A minibinder for an HD domain-containing protein from Holdemania

A tyrosine is the lone aromatic residue in the site we are looking at. Around it lie small alanines and greasy aliphatic side chains, with an arginine and an aspartate bringing charge to one end. The target is an HD domain-containing protein from Holdemania, and the binder has 69 residues and meets it with two helices. All the structures and binding effects here come from computation, and none has been measured in a laboratory.

Here is the target sequence: MALSILQRKKGGDRMKNDPSQREAVITAYLSALRARDKETSSHSLRVSRLACEMAAELAWSEARCQKLKEGALMHDLGKLAISDAVLLKPGRLNDWQWQQMRKHPAEGARLIRQTPILNDLAPMVLQHHERWDGKGYPYGLKAAEICEEARVLALADAYDAMICRRPYHASMPLPEVLSQIEQGRGNQFDPELTDCFLRLHHPF

And here is the starting binder: PTLEEQKKATESAATGLKMLVRLLKKALAESSDRGRRSALKAVIKPNEVGAKRLDKKAAQLQEQIEAAQ

Computed backbone of the complex, before any changes:
């Protein structure tokens, strides 16, 4: 789905769109994520859709939505640098393993900054685990110090992690997911973006 | 875009694919599962070929830049 959004191919006479070397690199990175861990790849696609729904509700420009879409697809890119013993472990991670997993935002931003045509995605990838209350990682950024794209991603990422069945985690019923997100308003999550997210996902 | 902008984008893409290959080879070295190793190899090879093709394209763009001066 995300690949068809980034790049469209027509029949046999459609030229490869080389003006977007950026799209080609993003496509390669998504293929690598899938080869490392299919769930991470699927998660990134779902987070991209959720984030884009929020951006539309917030009336973001088309260019801004495209950037968010791409950043959402890449937000877990740093998992390519995480060892198999941590990334693919069945069950819960111990404290040391969690420390290794928590490196993925910084590793992802580092990978992006080594690929200059993607450099504008680095802030949201770096910051997507920051918390509104400043208790997040890697830097403990607080409130508006966190870029708005990362604040949107934080909601979409948390929602997907709770609602979707994963090999290591049972899924959570939707009313409980929405309750957890509401309880995170003003602590884990940007309060205004939380209100936007809840409007989109309440069946009214 | 200018020829110089096209060359920079092409070089950046080549750098990205080379970095990706390096990370996948590290994962391959850690993996003992035959199916997983096969999946990693299937992604590594096309990206190695792609990086070399992009290096060649960047060199061709450089020749065009020099011809236009």

On the binder's first helix, Leu20 rests against that tyrosine, target Tyr29, and Ser12 hydrogen bonds to the backbone of target Ile117. From the second helix, Leu40 covers target Ala35. Both chains have an Arg36, so I will always say whose I mean. Each step modifies the running best, initially this design.

We begin with binder leucine 17 to phenylalanine, which ranks lower. The leucine only grazes target Ala28, whereas the ring lies against Ala24, Val25 and Ala28. Covering more nonpolar surface usually helps, so these contacts do not explain the result.

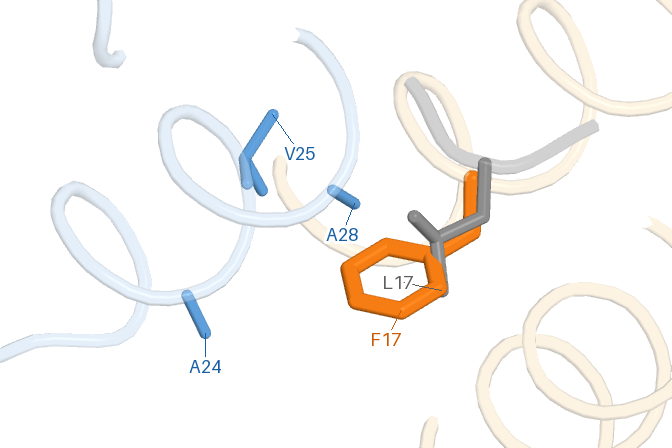
Leucine 17 to phenylalanine beside target Ala24, Val25 and Ala28, with the old side chain gray, the new one orange and target residues blue. These views use one predicted model apiece and draw its polar contacts as dashes; the text goes by what most predictions agree on, which may be fewer bonds.

Next come alanine 9 to phenylalanine and binder arginine 36 to lysine, a pair strongly disfavored by the calculation. Ala9 hardly reaches the target, but the arginine forms a salt bridge with target Asp84, leans on Leu88 and hydrogen bonds to the backbone of target Arg36. The variant cannot be placed reliably, and either change could be responsible.

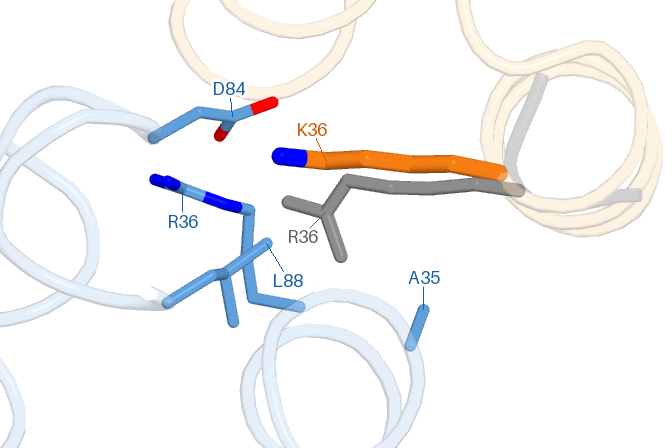
Binder arginine 36 to lysine, overlaid on the earlier pose, near target Arg36, Asp84 and Leu88.

Alanine 13 to serine with leucine 17 to tryptophan ranks far lower. Both original side chains make only glancing contact, Ala13 with target Gln21, Val25 and Ile117, and Leu17 with Ala28. Tryptophan may be too bulky here, in keeping with the phenylalanine result, but there is no trustworthy complex to check and the serine could contribute.

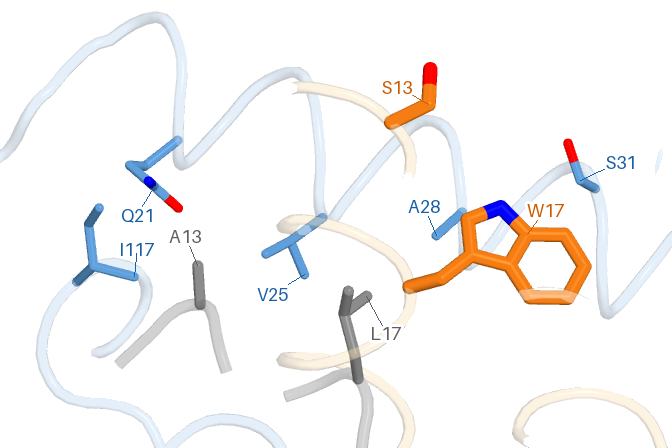
Leucine 17 to tryptophan and alanine 13 to serine, with target Gln21, Val25, Ala28 and Ile117.

Changing glycine 16 to valine is predicted to impair binding. Glycine scarcely meets target Tyr29 and Thr115, while valine presses on both and on Val25. However, binder Ser12 loses its hydrogen bond to target Ile117. Perhaps a side chain that branches so near the backbone nudges the helix out of position.

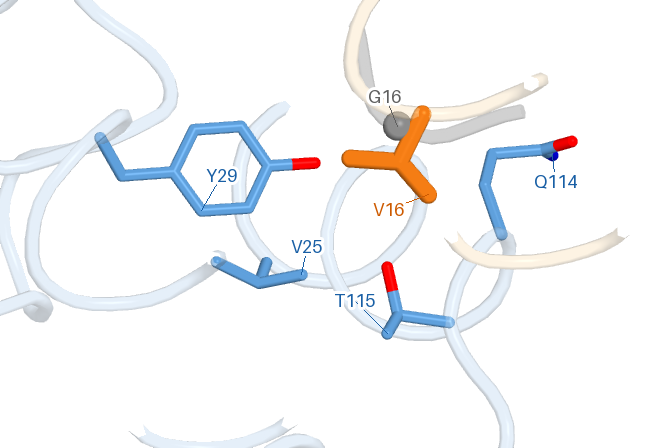
Glycine 16 to valine among target Val25, Tyr29 and Thr115.

Alanine 9 to glutamine is predicted to be harmless, ranking about level. The longer side chain settles against target Ile117, which alanine only brushes, but this brings no clear benefit and we keep the alanine.

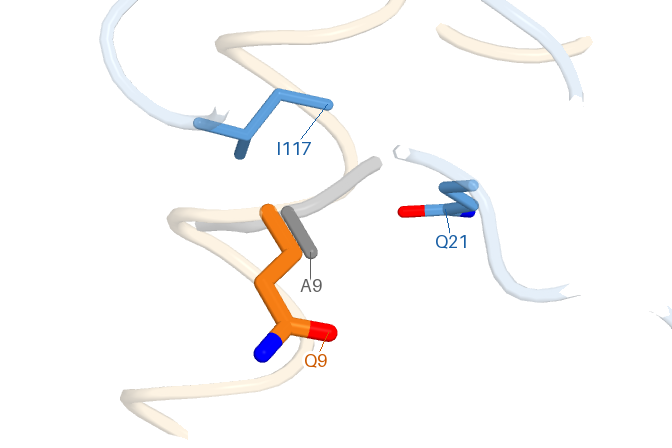
Alanine 9 to glutamine beside target Gln21 and Ile117.

Now take binder arginine 36 to glutamine. It is far inferior by the score, and no dependable binding arrangement emerges. Since this change comes alone, we can say that the arginine matters in the starting design. Glutamine is shorter and neutral, and probably cannot reproduce its combination of reach, hydrogen bonding and charge.

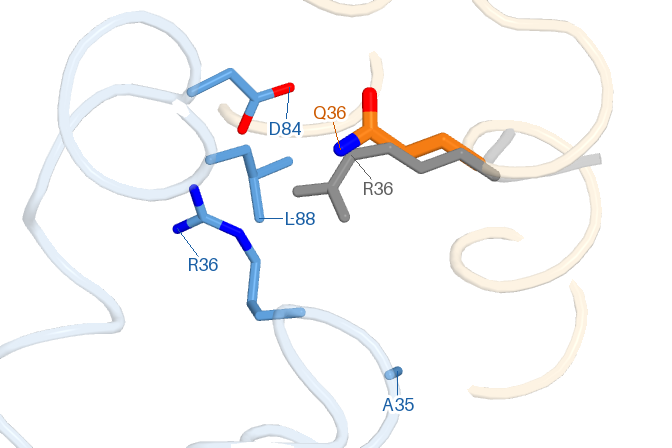
Binder arginine 36 to glutamine, overlaid on the earlier pose, near target Arg36, Asp84 and Leu88.

Binder arginine 36 to serine, together with leucine 40 to isoleucine, is predicted to be very harmful. The binder's placement is again uncertain. Serine seems too short to replace the arginine against target Asp84 and Leu88, and that loss could be enough, so we learn little about isoleucine facing target Ala35.

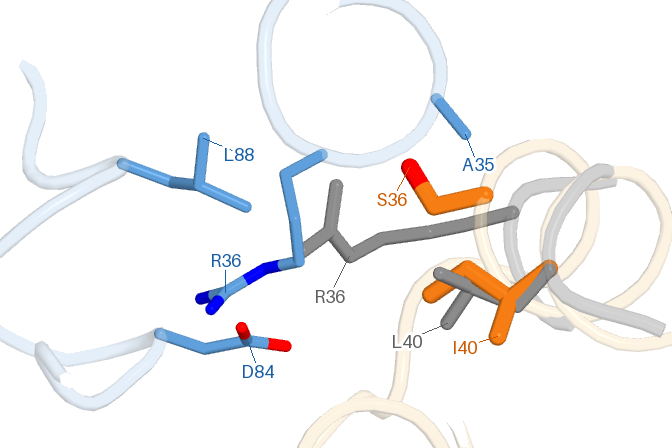
Binder arginine 36 to serine and leucine 40 to isoleucine, overlaid on the earlier pose, with target Ala35, Arg36, Asp84 and Leu88.

Leucine 40 to methionine is predicted to improve binding greatly. Methionine covers target Ala35 just as leucine does, but now binder Ala39 joins it there, and binder Leu17 meets target Val25. A flexible, unbranched chain may let the helices sit more snugly. Binder Arg36 gives up its salt bridge with target Asp84 and also escapes the like charge of target Arg36, so that bridge appears dispensable here. The Met40 design becomes the running best.

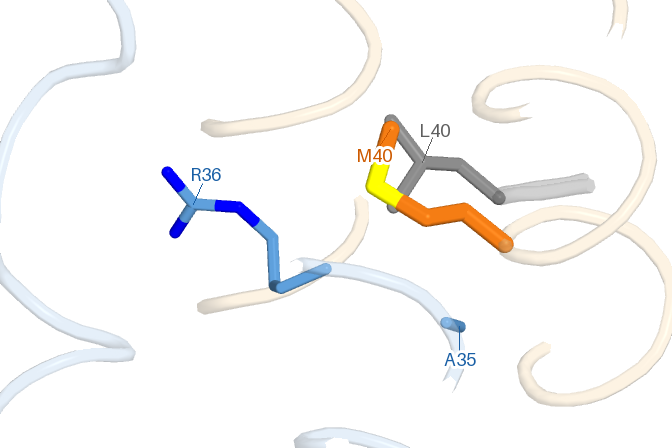
Leucine 40 to methionine beside target Ala35 and Arg36.

On that background, serine 12 to asparagine with alanine 27 to glutamate ranks far lower. Ser12 had been tucked against target Pro116 and Ile117, making its backbone hydrogen bond, and Ala27 lay against target Arg36. Glutamate might look like a good partner for that arginine, but the variant has no convincing docked structure, and we cannot separate the two changes.

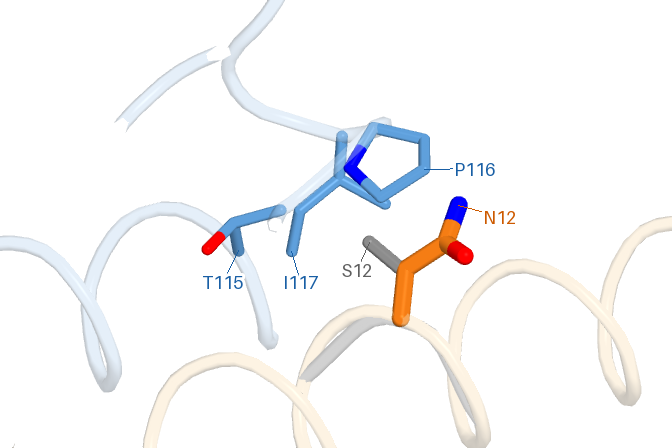
Serine 12 to asparagine, overlaid on the earlier pose, with target Thr115, Pro116 and Ile117.

The next step combines valine 43 to methionine with lysine 57 to valine, and the calculation strongly disfavors it. Met43 touches target Ser31 and Ala32 as valine did, while position 57 loses its faint contact with target Gln21. Elsewhere, binder Leu24 comes away from target Ala32 and Arg36, and binder Leu17 from Val25. The longer methionine may crowd the first helix, although neither change is tested alone.

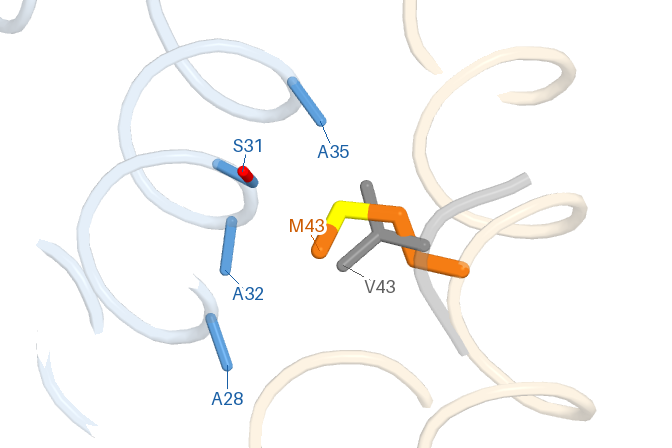
Valine 43 to methionine near target Ala28, Ser31, Ala32 and Ala35.

Serine 12 to isoleucine is predicted to impair binding severely. Isoleucine has no hydroxyl to offer the backbone of target Ile117, and it adds bulk beside Pro116. That suggests a need for a small hydrogen bond donor, though the modelled complex is too uncertain to show new contacts.

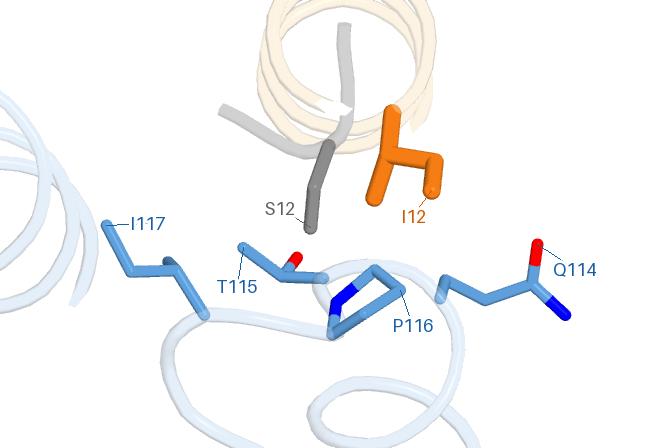
Serine 12 to isoleucine beside target Thr115, Pro116 and Ile117.

Glycine 16 to phenylalanine, paired with lysine 57 to methionine, is favored by the calculation. In the running best, glycine offers just a backbone hydrogen bond to target Tyr29. The ring reaches into a largely hydrophobic pocket formed by target Val25, Tyr29, Met74, Leu77, Thr115 and Leu118, while Met57 only skims target Met15 and Gln21. Binder Leu23 gains contact with target Ala81, and binder Glu30 forms a salt bridge with target Arg36, though some packing on target Val25, Gln114 and Pro116 is lost elsewhere. Filling the pocket is a plausible explanation, but the credit belongs to the pair, and both changes are carried forward with Met40.

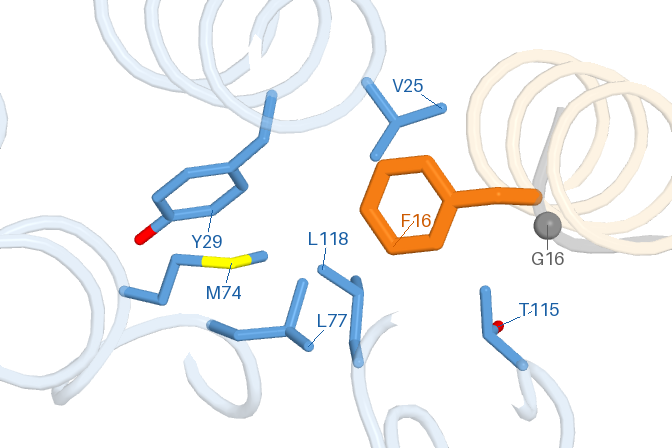
Glycine 16 to phenylalanine among target Val25, Tyr29, Met74, Leu77, Thr115 and Leu118.

With glutamate 30 to histidine, the ranking is essentially unchanged. Glutamate pairs with target Arg36 but also sits near the negative Asp84, and histidine makes no lasting contact. Losing an attraction and a repulsion may roughly cancel, especially as binder Ser31 now hydrogen bonds to target Asp84 and binder Leu24 meets target Arg36. Glu30 stays.

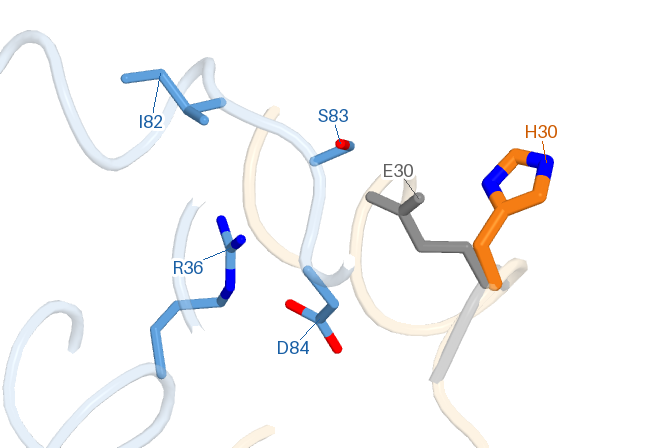
Glutamate 30 to histidine near target Arg36, Ser83 and Asp84.

Alanine 13 to serine plus valine 43 to proline is inferior by the score. Ser13 hydrogen bonds to target Gln21, and position 43 shifts from target Ser31 and Ala32 to Ala35. Binder Arg36 recovers its original polar contacts, repulsion included, but Ser12 lets go of target Ile117 and binder Glu30 loses its salt bridge. Proline tends to distort helices, which could account for this rearrangement, although the serine may share the blame.

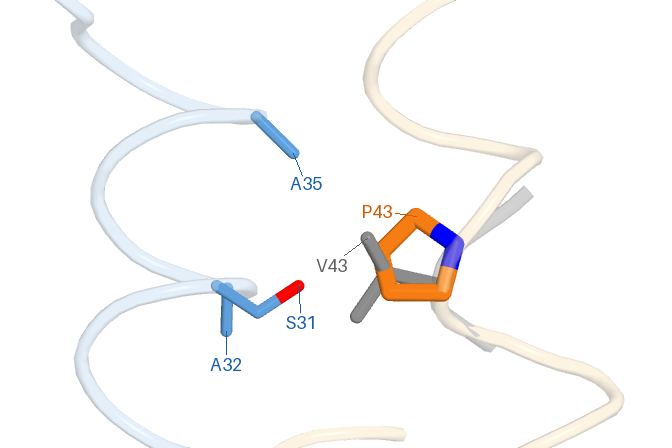
Valine 43 to proline beside target Ser31, Ala32 and Ala35.

Alanine 13 to leucine ranks lower. Leucine makes fuller contact than alanine, reaching target Leu6, Ala24 and Val25, yet the binder loses both the Ser12 hydrogen bond and the Glu30 salt bridge. Extra bulk here may prop the helix away from those partners.

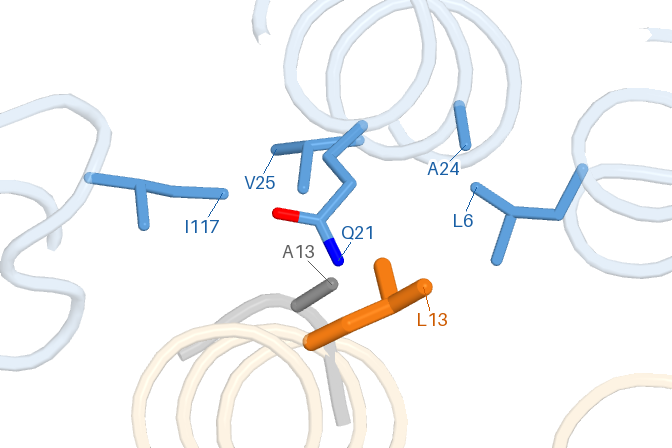
Alanine 13 to leucine with target Leu6, Ala24, Val25 and Ile117.

Serine 12 to valine is predicted to be harmful. Valine nestles against target Thr115, Pro116 and Ile117 but cannot make serine's hydrogen bond. Binder Phe16 also slips from target Met74 and Leu118, and the Glu30 salt bridge goes. Taken with the isoleucine result, this suggests that serine helps position the whole helix.

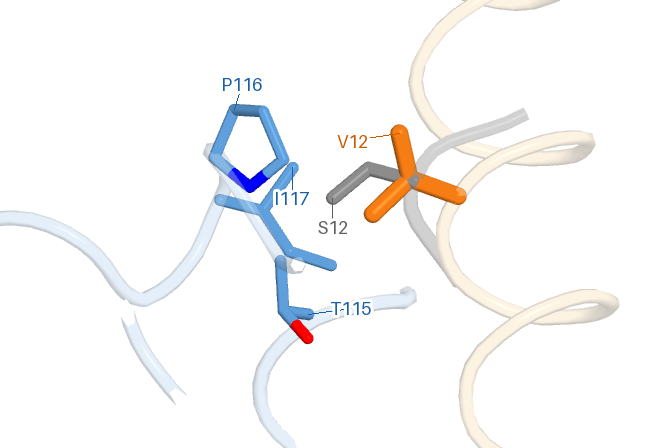
Serine 12 to valine beside target Thr115, Pro116 and Ile117.

The best design overall therefore carries glycine 16 to phenylalanine, leucine 40 to methionine and lysine 57 to methionine. It ranks far higher than the start, and its interface is predicted with confidence.

Here is its sequence: PTLEEQKKATESAATFLKMLVRLLKKALAESSDRGRRSAMKAVIKPNEVGAKRLDKMAAQLQEQIEAAQ

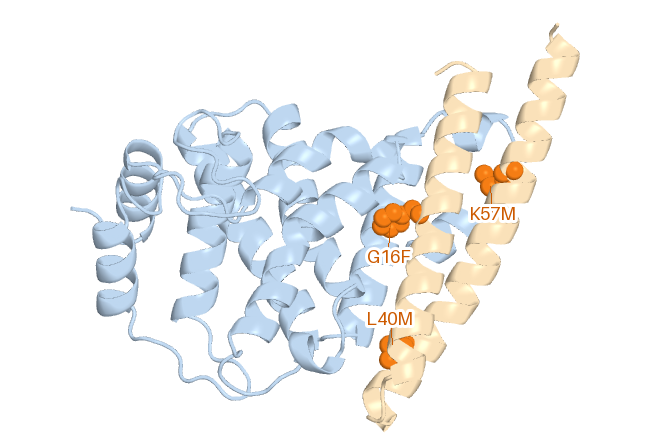
The whole final complex, with the target pale blue, the binder pale orange and the side chains that differ from the start as orange spheres.

So what does this target want? The predictions favor a hydrophobic face on the binder's first helix, with Phe16 in the pocket by target Tyr29, supported by Met19, Leu20, Leu23 and Leu24. That phenylalanine is favored in company with Met57. They also favor a small hydrogen bond donor, serine, at binder position 12. On the second helix, they favor flexible methionine at 40 over target Ala35, and keeping arginine at 36 and compact valine at 43. Binder positions 9 and 30 each tolerate the polar replacement tried alone.

What they advise against is a branched nonpolar residue at binder position 12, valine at 16, added bulk at 13 or 17, and a shorter side chain at 36. In these models, new packing is a poor trade whenever it costs the hydrogen bond to the backbone of target Ile117.